The target was a C_GCAxxG_C_C family protein from unclassified Chloroflexota, possibly a single domain of it.

Target sequence: MWEAYGLKNRDFLWAGTTFRGGIAGQQQAPCGAVSASALALGFRHRRSTADKEKAEKARSAAYEDAAELVKSFEEKFGAITCIGLLGVDFRDEEAMKQAKESKILEKKCHAQVQFAIEKLYEIEKRRA

Starting minibinder sequence: SEVLKKILDIFKEAIEKGGSEEVIEEAVEAAVEVVEEEGGGEESEEAELLIMALALLLRASYP

All structures and binding outcomes here were computed, and none was measured in an assay.

The first candidate's substitutions, E36V, L56M and L57H, likely made the binder neither tighter nor looser than the starting design, which remained the incumbent. On binder helix 3, Met56 kept most of leucine's nonpolar contacts, including target Phe12, Leu13 and Leu39. His57 gave up target Ala116 and Leu120 but formed hydrogen bonds to Ser37 and the Ala33 backbone. Val36 made no lasting contact. The pose shifted and binder Lys12 lost its salt bridge to target Glu118, so gains and losses may have cancelled.

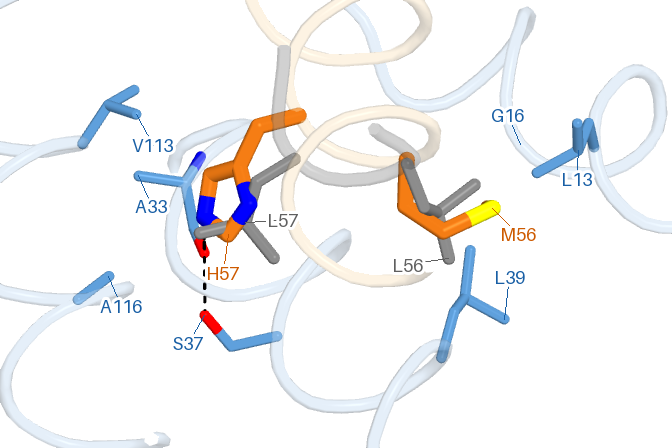
L57H and L56M, with old side chains in gray, new ones in orange, and target residues including Leu13, Ala33, Ser37 and Leu39 in blue. In every panel, a dashed line is a polar contact in that particular model; the discussion ignores those that don't recur across predictions.

For the L50I and S61G variant, the interface was predicted to bind about as well as the incumbent's. Ile50 rested against target Tyr121, which leucine had only grazed. Gly61, near the end of helix 3, lost serine's hydrogen bonds to target Arg20 and the Ala33 backbone. Those bonds were apparently either dispensable or offset by new packing. Neither substitution was kept.

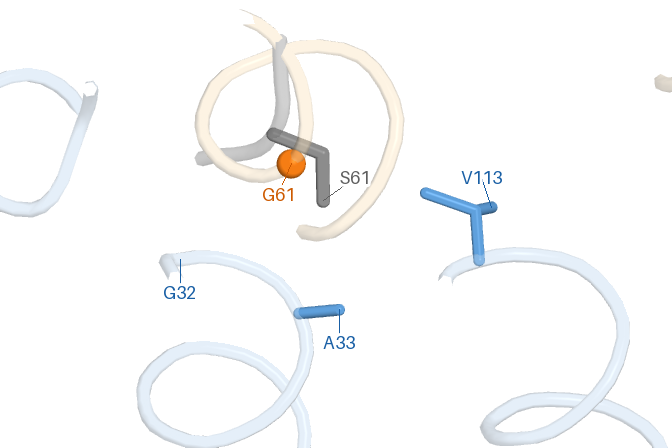
S61G beside target Gly32, Ala33 and Val113.

With E25D and A60M, the binder's affinity was expected to hold steady. The shorter Asp25 on helix 2 lost the salt bridge to target Arg10. Met60 reached beyond alanine's partners, target Phe19 and Gly32, to Gly16, Ser35, Ala36 and Leu39. The site evidently had room for a flexible side chain, but the combination brought no net gain and was set aside.

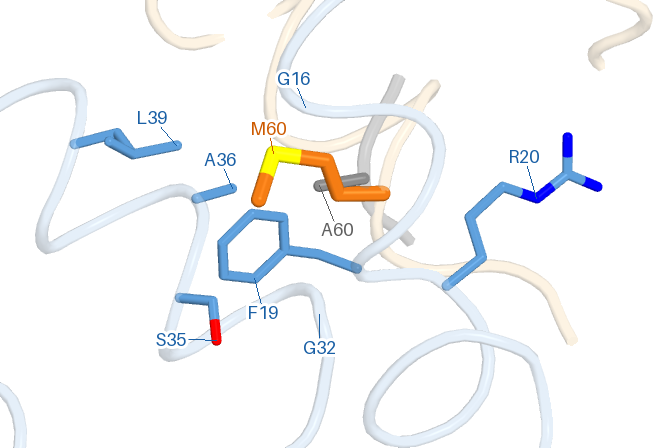
A60M among target Gly16, Phe19, Gly32, Ser35, Ala36 and Leu39.

L49N and A53Q, both on helix 3, likely made the binder tighter than the incumbent. Asn49 traded leucine's contact with target Phe43 for contact with Arg44 and a hydrogen bond to Arg46. Gln53 extended to target Ala40 and Arg44, where alanine had hardly reached the surface. Neutral polar side chains plausibly suited this arginine-bearing patch, since they could both lie against it and accept hydrogen bonds. The pair was carried forward.

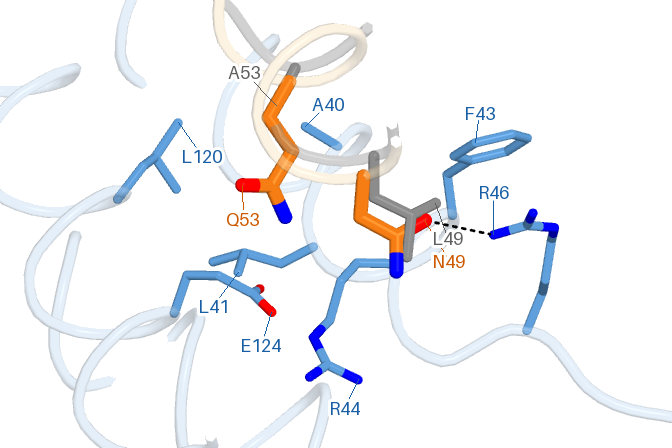
A53Q and L49N near target Ala40, Phe43, Arg44 and Arg46.

For the candidate carrying E46V, E48D and M52S, computed binding was little different, and the incumbent stood. Val46 stayed against target Glu124 but lost Ala128, while Asp48 lost a marginal contact with Tyr5. Ser52 retained only target Phe12 from a patch that had also included Asn9, Leu13 and Phe43. The contacts did not explain why shedding so much packing cost so little.

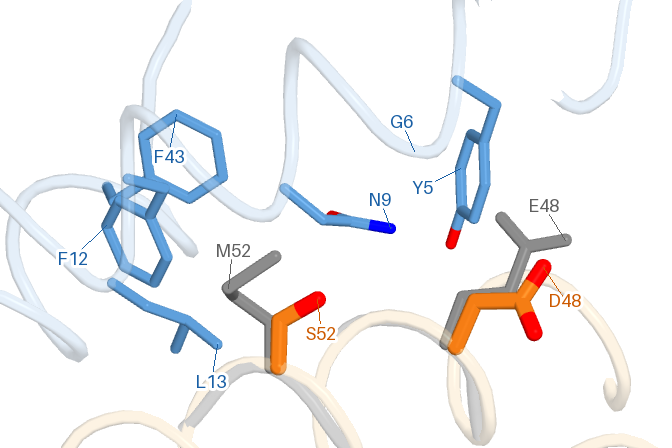
M52S and E48D near target Tyr5, Asn9, Phe12, Leu13 and Phe43.

When the binder carried N49D and Q53F, its predicted affinity fell. Asp49 formed a salt bridge with target Arg46 but left Arg44. Phe53 touched target Ala40 and likewise lost Arg44. A rigid aromatic ring may have fitted this polar edge less well than glutamine, although either substitution could have been responsible. Asn49 and Gln53 were retained.

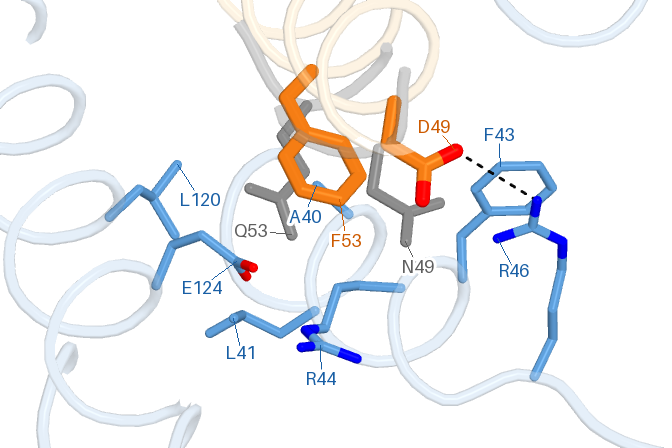
Q53F and N49D near target Ala40, Arg44 and Arg46.

L56I and S61D likely made the binder much tighter. Ile56 kept target Phe12, Leu13, Leu39 and Ala40 and exchanged Ala36 for Phe43, suggesting that its branched shape fitted this hydrophobic patch well. Asp61 gave up serine's backbone hydrogen bond to target Arg20, but settled against Gly32, Ala33 and Val113 and bonded to the Ala33 backbone. Binder helix 1 also gained contacts with target Glu118, Tyr121 and Lys125. The improvement could not be divided between the substitutions, and both entered the incumbent.

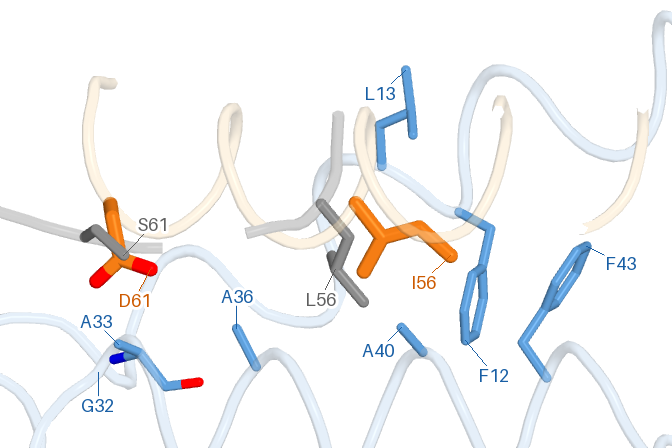
L56I and S61D with target Phe12, Leu13, Gly32, Ala33, Ala40 and Phe43.

For the F11I and I56V variant, predicted binding was far worse, and the candidate was discarded. No reliable pose emerged, so new contacts could not be assessed. Valine was one carbon shorter than Ile56 and might have underfilled the patch around target Phe12 and Leu39. Phe11 on helix 1 had only brushed target Ile117, but might have supported the binder's own fold.

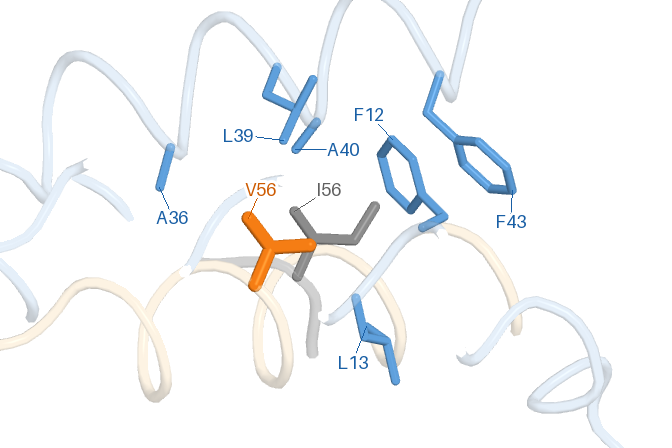
I56V beside target Phe12, Leu13, Leu39, Ala40 and Phe43.

With K12Y, V35I and Y62P, affinity was expected to stay level. Tyr12 replaced lysine's salt bridge to target Glu118 with packing against Gln114 and Ile117. In the binder's terminal loop, Pro62 lost tyrosine's contacts with target His110 and Val113 but met Arg20, including through a backbone hydrogen bond. Position 35 stayed clear of the target. These appeared to be even exchanges, and none was adopted.

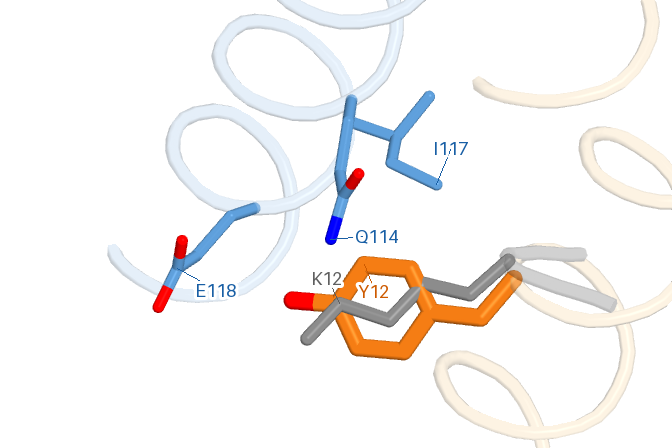
K12Y near target Gln114, Ile117 and Glu118.

E48D, L50I and R59K likely made the binder much looser, so the incumbent remained. Asp48 still touched target Tyr5, and Lys59 kept Leu13 while adding Trp14. Ile50, however, lost target Leu120 and Tyr121, retaining only Glu124, and binder Lys5 also parted from Tyr121. Poorer coverage of that target helix was a plausible cause. Yet L50I and E48D had each appeared in neutral candidates, so any harm from them would have depended on context, and R59K could not be excluded.

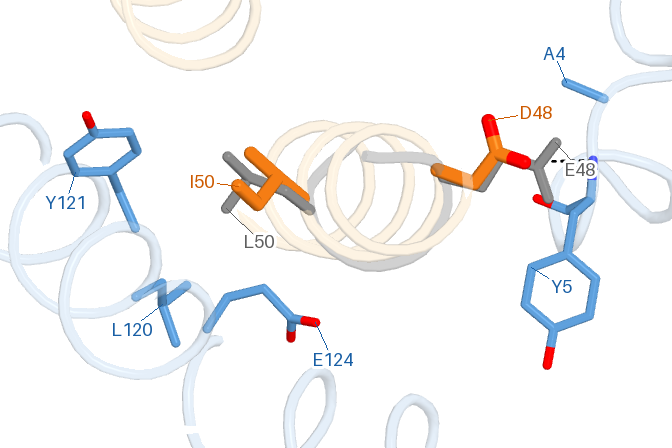
L50I and E48D near target Tyr5, Leu120, Tyr121 and Glu124.

For the E25M and D61W variant, the modelled interface bound no differently, and neither substitution was kept. Met25 only skimmed target Leu13, where glutamate had made no steady contact. Trp61 lost the hydrogen bond to the target's Ala33 backbone but spread across Cys31, Gly32, Ala33, Cys109 and Val113. Broader packing may have compensated for the missing polar bond.

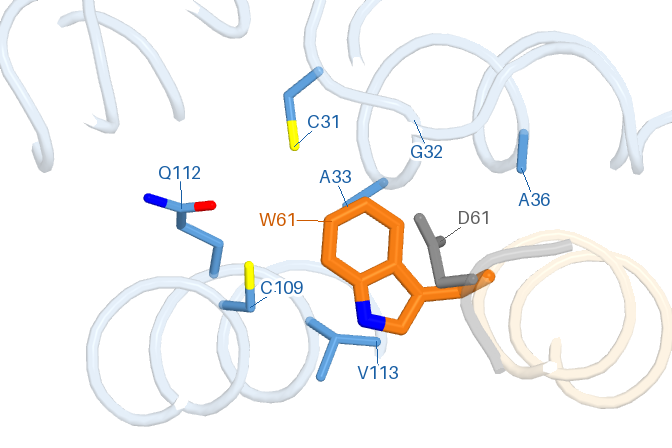
D61W among target Cys31, Gly32, Ala33, Cys109 and Val113.

When the binder carried K5V and A60H, its computed affinity dropped sharply, and both were rejected. Val5 on helix 1 scarcely reached target Tyr121, against which lysine had rested. His60 kept target Gly16 and added Ala36, while binder contacts with target Glu124 and Lys125 disappeared. Size alone was an unlikely explanation at position 60, since methionine had been tolerated. A rigid polar ring there, or the shortened side chain at position 5, may have unsettled the fit.

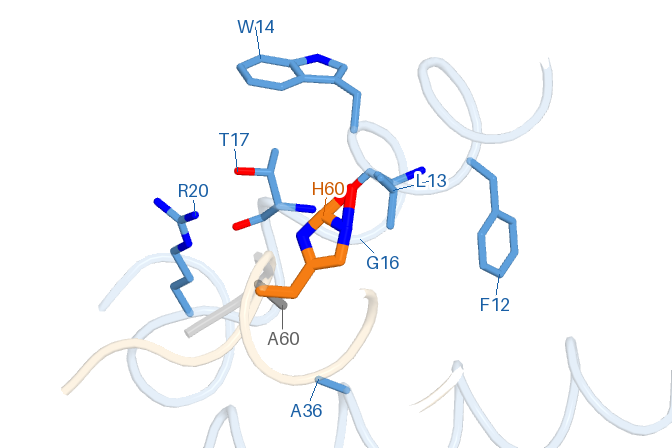
A60H near target Leu13, Gly16, Thr17 and Ala36.

L8R and I15L, both on helix 1, likely made the binder tighter and were carried forward. Arg8 lost leucine's contact with target Ile117 but stayed against Tyr121 and formed a salt bridge with Glu118. Its long stem and charged tip seemed well matched to an aromatic residue beside an acid. Leu15 touched the same target residues as isoleucine had: His110, Val113, Gln114 and Ile117. Binder Leu58 also gained target Ile117. The salt bridge was the clearest change, though its effect was not isolated.

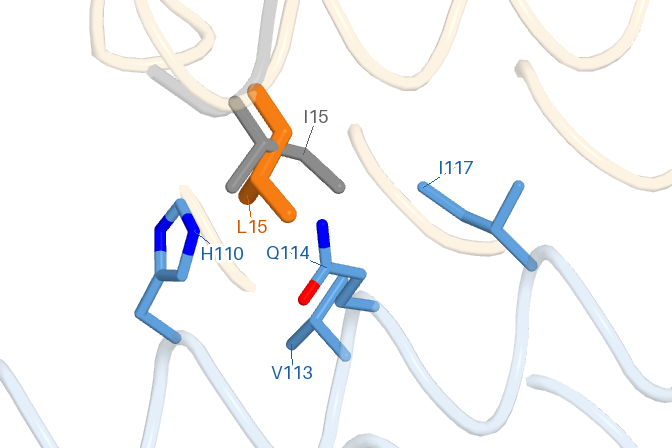
I15L against target His110, Val113, Gln114 and Ile117.

For the R8K, I56D and P63L variant, predicted binding was worse, and the incumbent stood. Lys8 preserved the target Glu118 salt bridge and Tyr121 contact, and the terminal Leu63 gained packing with target Trp14 and Thr17. Asp56 lost target Leu13, Leu39 and Phe43, and binder Asp61 lost its bond to the target's Ala33 backbone. Placing a short, charged side chain in a hydrophobic patch was the most plausible liability.

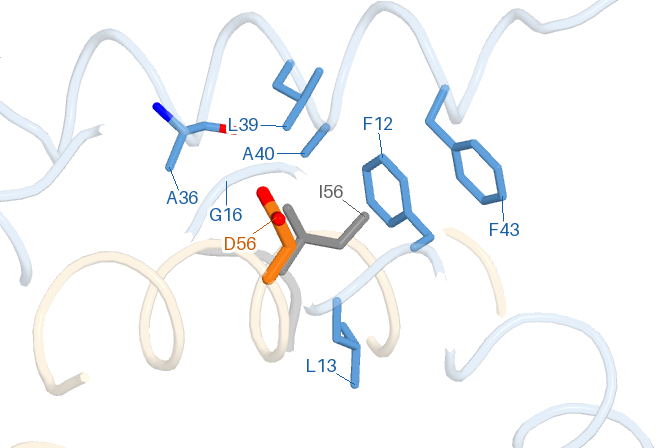
I56D among target Phe12, Leu13, Leu39, Ala40 and Phe43.

With E46S, D61N and Y62Q, affinity was predicted to rise, and this candidate became the incumbent. Ser46 kept contact with target Glu124 and lost Ala128, while removing a negative charge beside that acid. Asn61 hydrogen-bonded to the backbone of target Gly32 as well as Ala33, consistent with an amide's ability both to donate and to accept. Gln62 left target Val113 and only grazed Arg20. Reduced repulsion and the added bond may both have helped, although replacing Glu46 with valine had accompanied no gain.

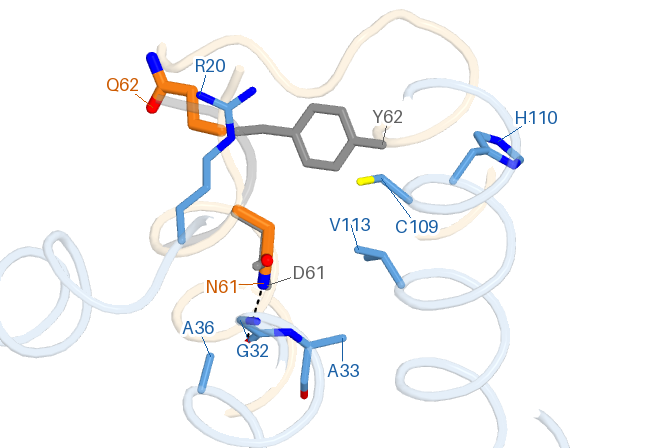
D61N and Y62Q near target Arg20, Gly32, Ala33 and Val113.

V28I and R59H likely left the binder neither tighter nor looser. Ile28 on helix 2 reached target Arg10, where valine had made no lasting contact. His59 kept target Leu13, bonded to its backbone and added Trp14. These additions appeared too peripheral to matter and were not retained.

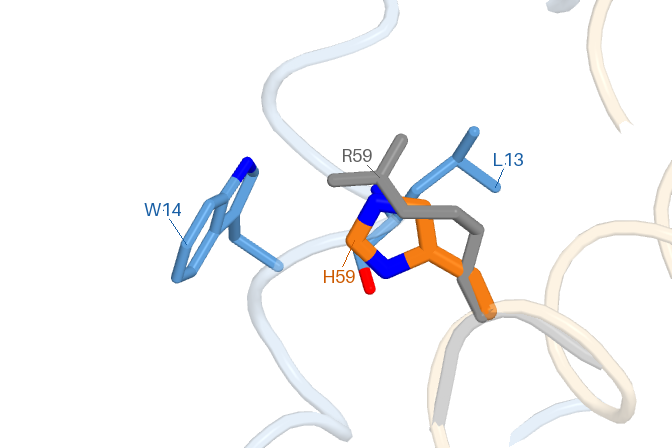
R59H beside target Leu13 and Trp14.

For the V28I and E29D variant, computed binding again matched that of the incumbent, which was kept. Ile28 touched target Arg10, and Asp29 formed a salt bridge with it that glutamate had not. Meanwhile binder Glu16 lost a hydrogen bond to target His110, and binder Ile56 lost target Leu13. Gains around Arg10 may have been small or offset by these losses.

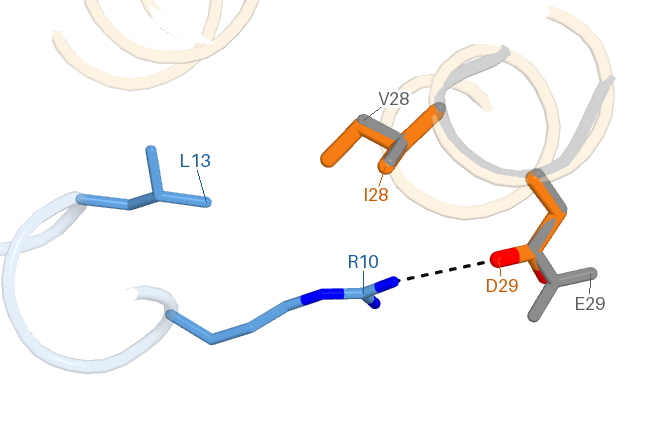
V28I and E29D near target Arg10 and Leu13.

When the binder carried Q53R and L54Y, its predicted affinity fell steeply, and the pair was dropped. Arg53 turned glutamine's hydrogen bond with target Glu124 into a salt bridge, but brought a positive charge close to target Arg44. Tyr54 kept leucine's partners, target Ile117 and Leu120, and bonded to the Ile117 backbone. Charge repulsion or crowding by the larger ring may have outweighed the added contacts.

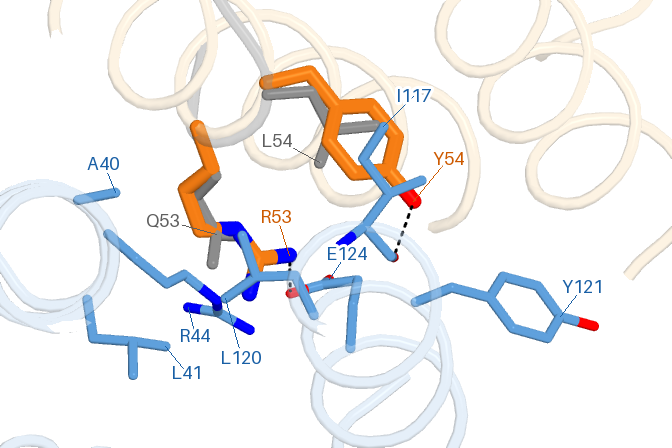
Q53R and L54Y near target Arg44, Ile117, Leu120 and Glu124.

E25D and R59H likely left binding unchanged relative to the incumbent, and neither was adopted. This time Asp25 preserved the salt bridge to target Arg10. His59 again added target Trp14 and a bond to the Leu13 backbone, reinforcing the inference that these contacts contributed little.

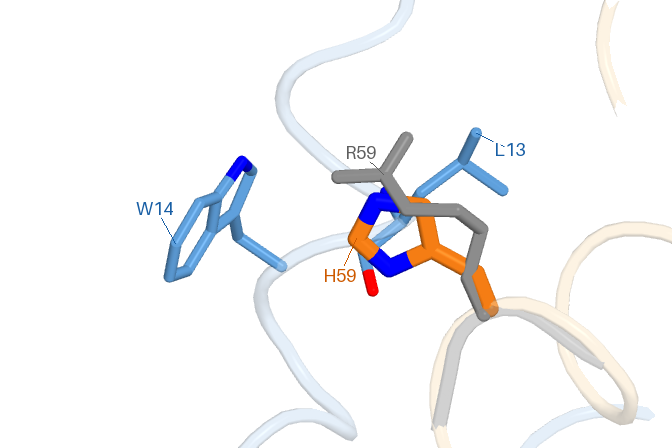
R59H with target Leu13 and Trp14.

The best design overall differed from the start by L8R, I15L, E46S, L49N, A53Q, L56I, S61N and Y62Q. It had a confidently modelled interface and was predicted to bind far better than the starting design.

Final sequence: SEVLKKIRDIFKEALEKGGSEEVIEEAVEAAVEVVEEEGGGEESESAENLIMQLAILLRANQP

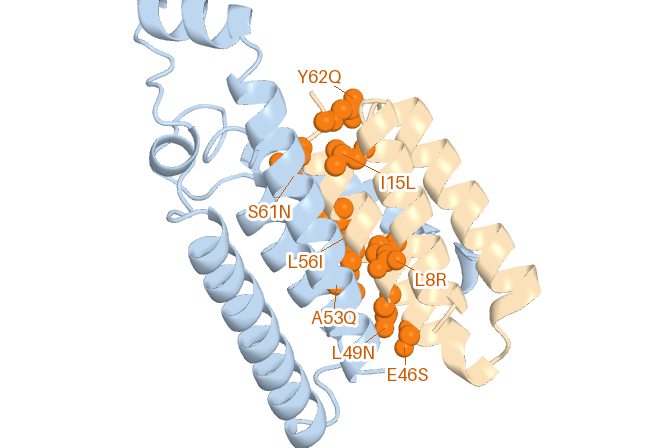
The final complex, with the target in pale blue, the binder in pale orange and side chains that differ from the start as orange spheres.

The predictions favored a hydrophobic center on binder helix 3. Ile56 covered target Phe12, Leu13, Leu39, Ala40 and Phe43, while Leu50, Leu54 and Leu57 lined the target helix running from Val113 to Tyr121. Helix 1 met that same helix through nonpolar Leu15 and through long, basic side chains, with Lys5 and Arg8 against target Tyr121, and Arg8 and Lys12 paired with target Glu118. Around this center, the favored binder residues were neutral and polar: Asn49 and Gln53 beside target Arg44, Ser46 beside Glu124, and Asn61 at the Gly32 and Ala33 backbone.

The predictions disfavored candidates with a smaller or charged residue at binder position 56, an aromatic or positive one at 53, tyrosine at 54, histidine at 60 or valine at 5. Those carrying F11I or R59K also fared poorly. Each of these was tested alongside other substitutions, so the individual warnings remained inferences. Extra contacts with target Arg10 and Trp14 brought no predicted gain.